# Mutating a minibinder against AtoC

The starting design is a 71-residue helical minibinder that lays its second and third helices against AtoC, a two-component response regulator from Hyphomicrobiales. The target sequence may cover just one domain of that protein.

Target: MACILVVDDIPGVRKSIAAGLKRLGHEVLEAGNGREALDLATGRATDLVITDMLMPEMDGVDLIDLLNEAPGKTPRILAMSGGGTFVTSQDALTVARQNADAVLEKPFDTVELCDAVQSLLEKGAT

Starting design: MTEMEKAYRIVMESFDSEAAQRAARFLIARYLKAKAAGDKNKQERKLRVFFKTLRIVLPPGDFEELYREAQ

Modelled complex:
């Protein structure tokens, strides 16, 4: 069991991801924007942050950078993006690949999500 | 022009690297939004991530040229 923070400004996507992770036995926190996410992640020990790269105001780049600067143990970062124009999504994923621990391109299914999460939590446990 | 805007132009005009150009497009859009909002912290963050990303994506010689010419 791990503490996982899911960050996405689209409630349906965020809730679907959270539900899947809860079924796996994880504790799941939800945030609808980067500022809320940062507050939650700094207020609690968080093992994994799953964040969309394309968010208004504080985007995934901002969040990842600020999480890496925060004192304490840095959570593992799973970045996700997709759905919008193919250029914007691929551009965001290119940046994410170099700045997060793993990336998922939307759309992804439950198996892809679970595999990525398990892989990151196994690496972060060491 | 700011350092970020110069670097963006150099990447788009002078380098034949799809990864570098993709990163530049994403980050310049976010940088310009922060600039329009007067948010200096976000501007600095986007510039930092830009060079950090390009240092990995570009061959070392190309990155050094980019960094020097954007100053």
């Amino acid at each position: 069991m791990a503490c996982i923070l899911v960050v996405d400004d689209i409630p349906g996507v965020r809730k679907s991801i959270a539900a899947g992770l809860k079924r796996l036995g994880h504790e799941v926190l939800e945030a609808g924007n980067g500022r809320e996410a940062l507050d939650l992640a700094t207020g609690r020990a968080t093992d994994l942050v799953i964040t969309d790269m394309l968010m208004p105001e504080m985007d995934g780049v901002d969040l990842i950078d600020l999480l890496n600067e925060a004192p304490g143990k840095t959570p593992r970062i799973l970045a996700m993006s997709g759905g919008g124009t193919f250029v914007t999504s691929q551009d965001a994923l290119t940046v994410a690949r170099q700045n997060a621990d793993a990336v998922l391109e939307k759309p992804f299914d439950t198996v892809e999500l679970c595999d990525a999460v398990q892989s990151l939590l196994e690496k972060g446990a060491t | 022009m700011t350092e970020m805007e110069k670097a963006y132009r150099i990447v788009m005009e002078s380098f034949d690297s799809e990864a570098a150009q993709r990163a530049a497009r994403f980050l310049i859009a976010r940088y310009l939004k922060a600039k329009a909002a007067g948010d200096k912290n976000k501007q600095e963050r986007k510039l930092r991530v830009f060079f950090k990303t390009l240092r990995i994506v570009l061959p070392p010689g190309d990155f050094e040229e980019l960094y020097r010419e954007a100053q």

Every structure and outcome here comes from computer prediction, with no assay behind it.

On binder helix 2, F26 and L27 meet a hydrophobic patch around the target's V61 and V95, while R22 and R25 pair with the target's D91. On helix 3, R45, K46 and R48 face an acidic stretch of the target: D59, D62, D65 and E69. Farther along, the binder's T53, I56 and V57 gather around the target's Q98.

Each step mutates the incumbent, the best design so far.

## Step 1: R30->P

R30, on binder helix 2, only grazes the target's L54 and D59. The prediction is that R30->P may render the binder far less potent at binding than the incumbent. No reliable bound arrangement emerges, probably because proline disrupts a helix that supplies much of the interface.

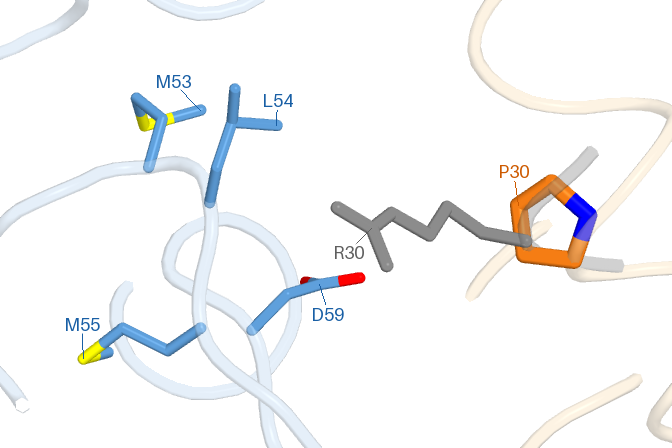
R30->P, with the old side chain in gray, the new one in orange, and target residues M53, L54, M55 and D59 in blue. Throughout, dashed lines are the polar contacts of just the one model drawn; the discussion ignores those that don't recur across predictions.

## Step 2: I56->G + V57->I

Both helix 3 residues rest against the target's Q98. In predicted binding, the variant is improved, and it becomes the incumbent.

I57 keeps the Q98 contact, while G56 nearly gives it up. The binder's R25 and K46 stop packing against the target's D91 and V61, respectively. Shifting bulk from position 56 to 57 may suit Q98, but neither mutation is tested alone.

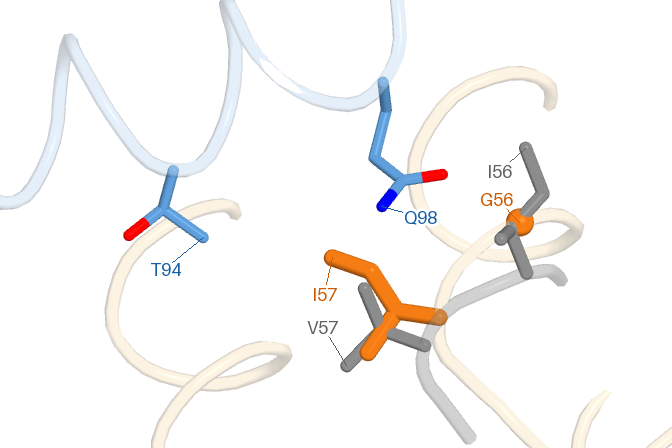
I56->G + V57->I near target residues T94 and Q98.

## Step 3: E18->G + N41->E

Neither E18 on helix 2 nor N41 on helix 3 has a lasting contact with the target. According to the structural model, the pair increases binding, so both mutations carry forward.

The new residues make no lasting contact either. The binder's R22 trades its salt bridge with the target's D91 for a hydrogen bond to T94, but the contacts do not clearly explain the gain.

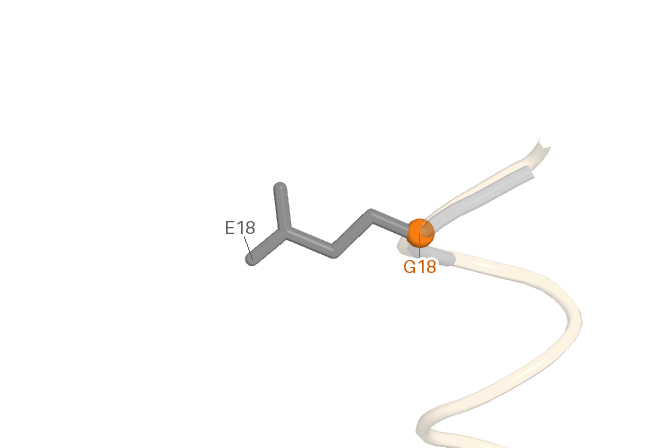
E18->G, with no target residue near enough to draw.

## Step 4: F26->L + R48->K

The binder's F26 nestles among the target's L54, V61, D91, A92 and V95, and its R48 forms salt bridges with the target's D65 and E69. Under these mutations, the interface is expected to become much weaker.

The variant cannot be placed on the target with confidence. Leucine may underfill the ring's space, and lysine may span two acids less well than arginine, though the effects cannot be separated.

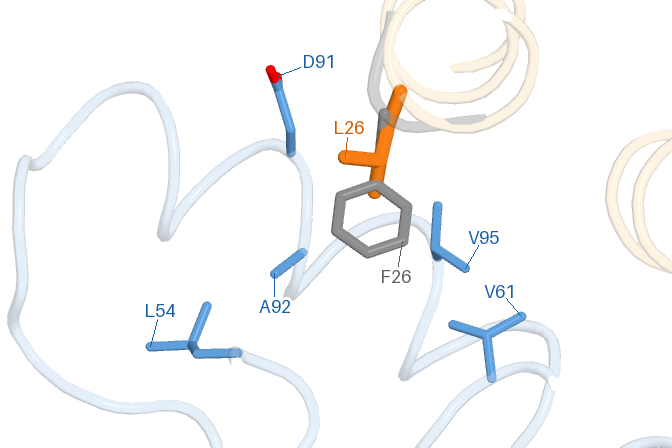
F26->L among target residues L54, V61, D91, A92 and V95.

## Step 5: F26->N + K42->Q

This step replaces the same ring along with helix 3's K42, which hydrogen-bonds to the backbone of the target's E57. The pair may leave the binder far less potent, by the computed ranking.

Again there is no dependable pose. A small polar amide is a plausible mismatch for the hydrophobic patch, and losing the lysine could add to the cost.

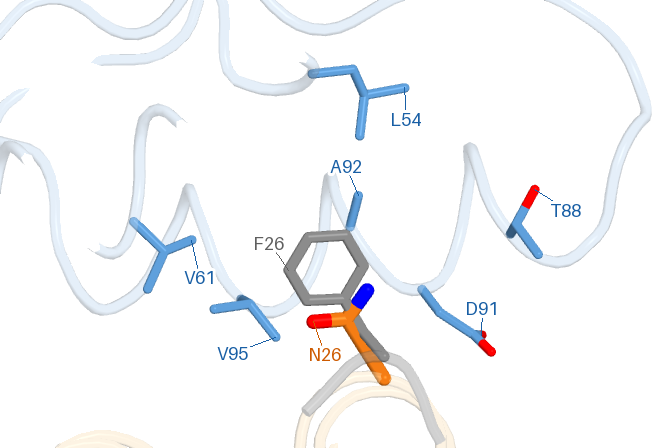
F26->N with target residues including L54, V61, A92 and V95.

## Step 6: R22->M

On helix 2, R22 lies against the target's Q90, D91 and T94, hydrogen-bonding to the last. Binding-wise, the R22->M variant is predicted to be about unchanged, and the incumbent stays.

M22 still touches D91 and T94, and the binder's R25 regains its packing against D91. A long side chain seems sufficient here, even without the charge or hydrogen bond.

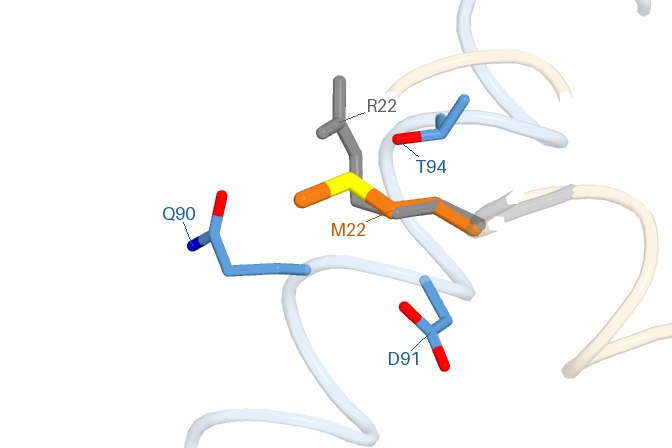
R22->M beside target residues Q90, D91 and T94.

## Step 7: R45->Y

Helix 3's R45 presses against the target's D62, D65 and L66, forming salt bridges with both aspartates. In the model, R45->Y sharply decreases binding.

Tyrosine retains only the L66 contact. Since this mutation comes alone, it strongly suggests that the position needs arginine's pairing with the acids.

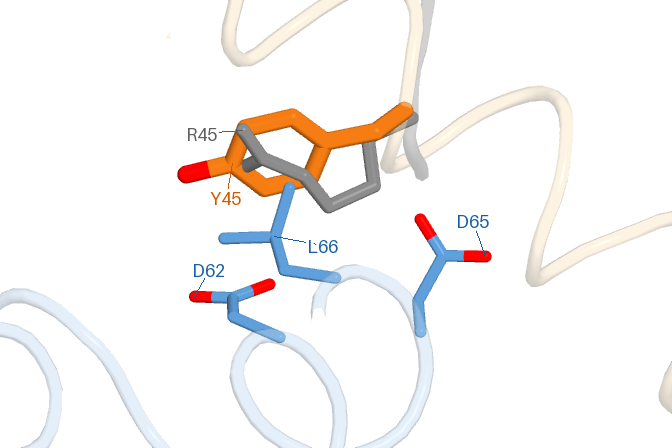
R45->Y facing target residues D62, D65 and L66.

## Step 8: R25->K + F26->S

The binder's R25 forms a salt bridge with the target's D91, and neighboring F26 covers the hydrophobic patch. With both replaced, the modelled interface becomes far weaker.

No convincing complex results. Lysine preserves the charge, so the small, polar serine is the likelier culprit, though it is not isolated.

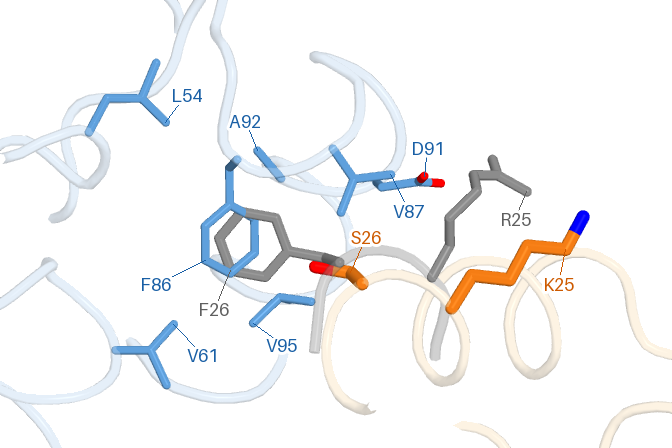
R25->K + F26->S with target residues including L54, V61, D91 and V95.

## Step 9: K42->F

Here the binder's K42, with its hydrogen bond to the target's E57 backbone, changes alone. The prediction suggests K42->F may make the binder less potent than the incumbent.

F42 leans on the target's M58 instead. The binder's F26 loses contact with the target's V61, and R45 loses its salt bridge to the target's D62. The new ring may nudge more valuable contacts out of place.

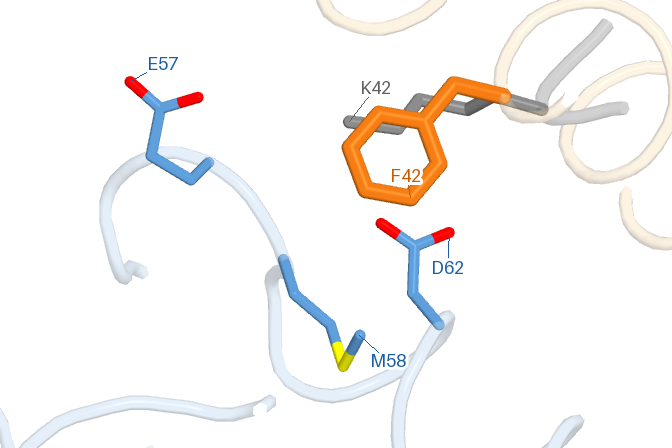
K42->F near target residues E57, M58 and D62.

## Step 10: F26->K

The binder's F26, seated among the target's L54, V61, D91, A92 and V95, is now the only residue mutated. Predicted binding is severely impaired.

The binder finds no trustworthy position on the target. Burying a charge among hydrophobic side chains is costly, which, together with the lost ring, probably explains the result.

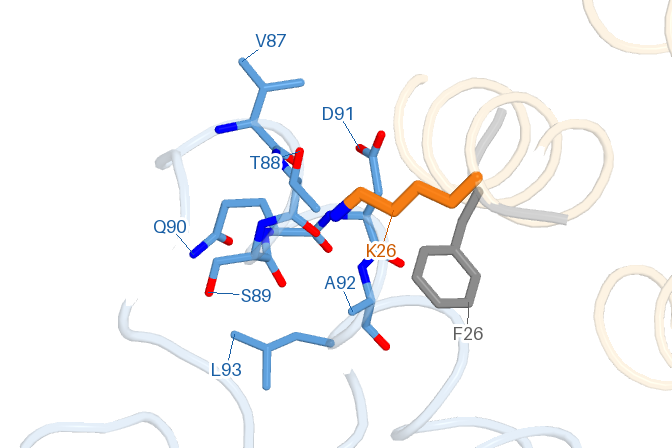
F26->K laid onto the incumbent's pose, with target residues V87 through L93.

## Step 11: A23->S + R25->E

On helix 2, A23 brushes the target's T94 and V95, while R25 pairs with its D91. According to the model, these mutations greatly decrease binding.

S23 sits much as alanine does, but E25 hardly reaches D91, and the binder's R22 stops packing against the target's Q90 and T94. Repulsion between E25 and D91 is a reasonable explanation, although serine may contribute.

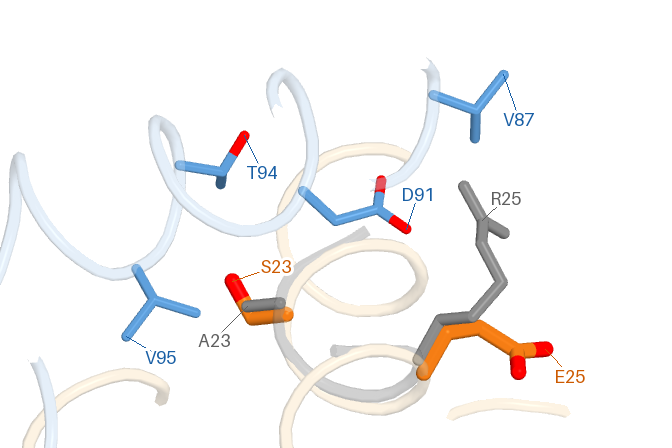
A23->S + R25->E near target residues V87, D91, T94 and V95.

## Step 12: A19->V + G56->L

A19 on helix 2 lightly touches the target's T94, as G56 on helix 3 does its Q98. With both enlarged, the interface is predicted to become much weaker.

V19 remains marginal, L56 packs against Q98, and the binder's R22 loses the target's Q90. Extra bulk at either site may shift the binder, but these modest contact changes leave so large a drop mostly unexplained.

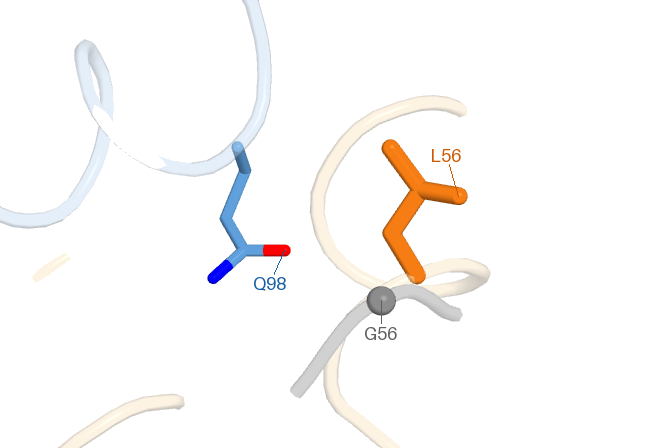
G56->L beside target residue Q98.

## Step 13: R22->H + R45->Q

The binder's R22 contacts the target's Q90, D91 and T94, and its R45 bridges the target's D62 and D65. Replacing both may render the binder far less potent, the computation indicates.

H22 touches D91 and T94 and hydrogen-bonds to D91. Q45 offers only a hydrogen bond to D65, and the binder's V49 loses the target's V61. The missing salt bridges are the likely cause, in line with step 7, though histidine may share the blame.

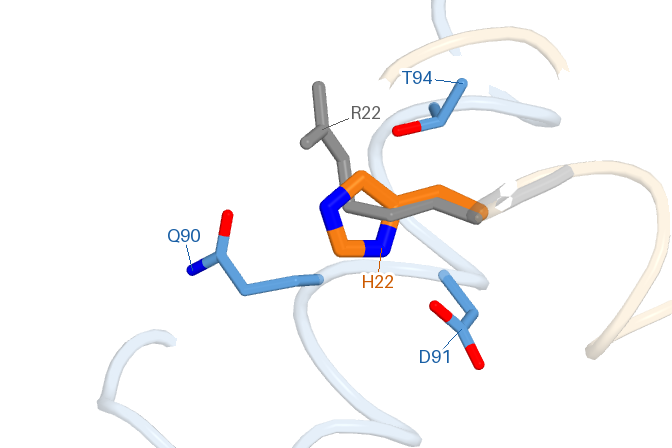
R22->H beside target residues Q90, D91 and T94.

## Step 14: K46->Y

Helix 3's K46 forms salt bridges with the target's D59 and D62. Binding-wise, the K46->Y variant is computed to be improved, and it becomes the incumbent.

Y46 packs against the target's V61 and D62 and hydrogen-bonds to D62. This position lies where the hydrophobic patch meets the acidic stretch, so a ring with a polar tip may suit both surfaces.

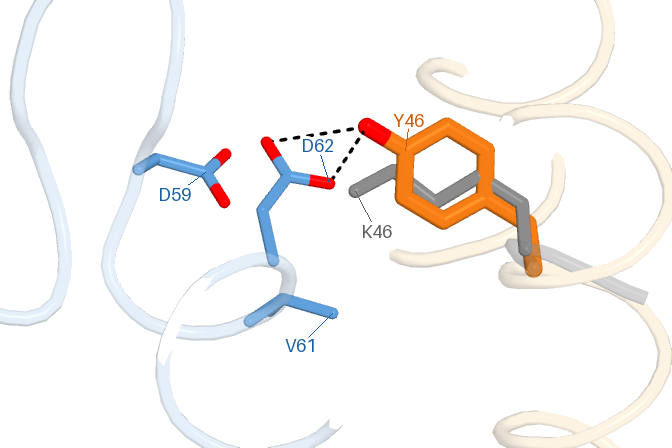
K46->Y facing target residues D59, V61 and D62.

## Step 15: R25->P + K52->T

The binder's R25 pairs with the target's D91, while K52 on helix 3 skims the target's N68, Q98 and N99. In the structural model, the mutations decrease binding by a wide margin.

P25 has no stable contact, and T52 just reaches Q98 and N99. The binder's T53 picks up the target's V95, but R22 loses its packing against the target's T94 and K42 its bond to the target's E57. Proline removes a salt bridge and probably distorts helix 2, though threonine's share is unknown.

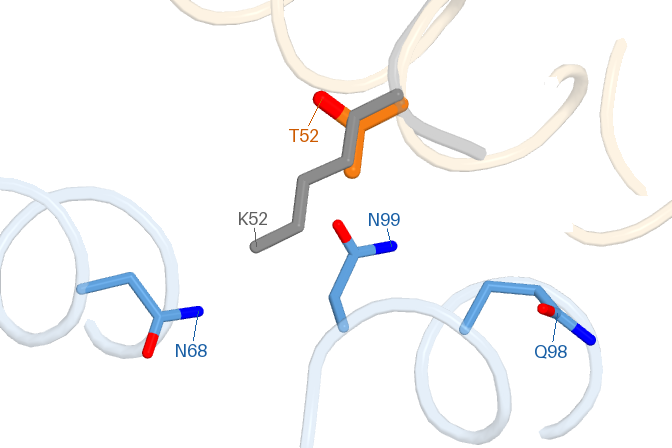
K52->T near target residues N68, Q98 and N99.

## Step 16: F26->Y + R45->Y

The binder's F26 occupies the hydrophobic patch, and its R45 engages the target's D62, D65 and L66. With tyrosine at both positions, the interface is expected to become far weaker.

The bound arrangement is too uncertain to read. R45->Y is already costly alone, so this step cannot tell us whether position 26 tolerates an added hydroxyl.

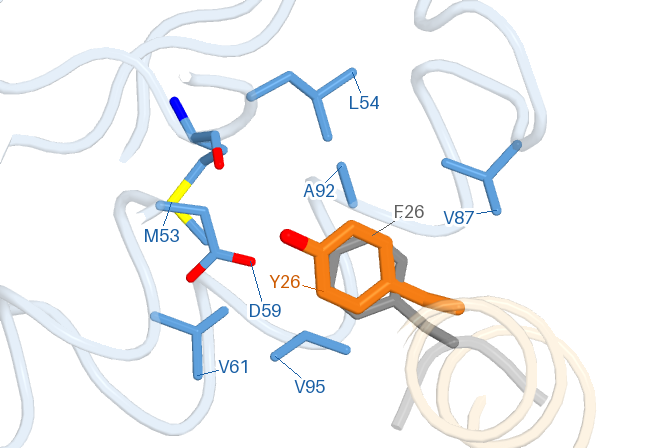
F26->Y with target residues including L54, V61, A92 and V95.

## The best design and what AtoC wants

The best design comes from step 14 and carries E18->G + N41->E + K46->Y + I56->G + V57->I. It is predicted to bind far better than the start, with a confidently modelled interface that also includes a salt bridge from the binder's R30 to the target's D59.

Final design: MTEMEKAYRIVMESFDSGAAQRAARFLIARYLKAKAAGDKEKQERYLRVFFKTLRGILPPGDFEELYREAQ

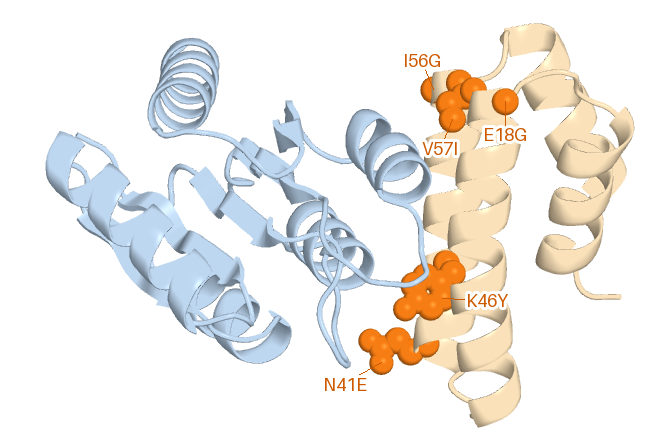
The final complex, with the target in pale blue, the binder in pale orange and side chains that differ from the start as orange spheres.

The predictions favor two binder anchors: phenylalanine at 26 for the target's hydrophobic patch, and arginine at 45 for its D62 and D65. Between those surfaces, they prefer tyrosine to lysine at 46. Lysine at 42, reaching the target's backbone, does better than phenylalanine, while position 22 accepts either arginine or methionine.

From paired mutations, and so less firmly, they favor a positive residue at 25 opposite the target's D91, and glycine at 56 with isoleucine at 57 near its Q98. They argue against proline in helix 2, charged or small polar residues at 26, neutral replacements at 45, an acid at 25, and added bulk at 19 and 56 together.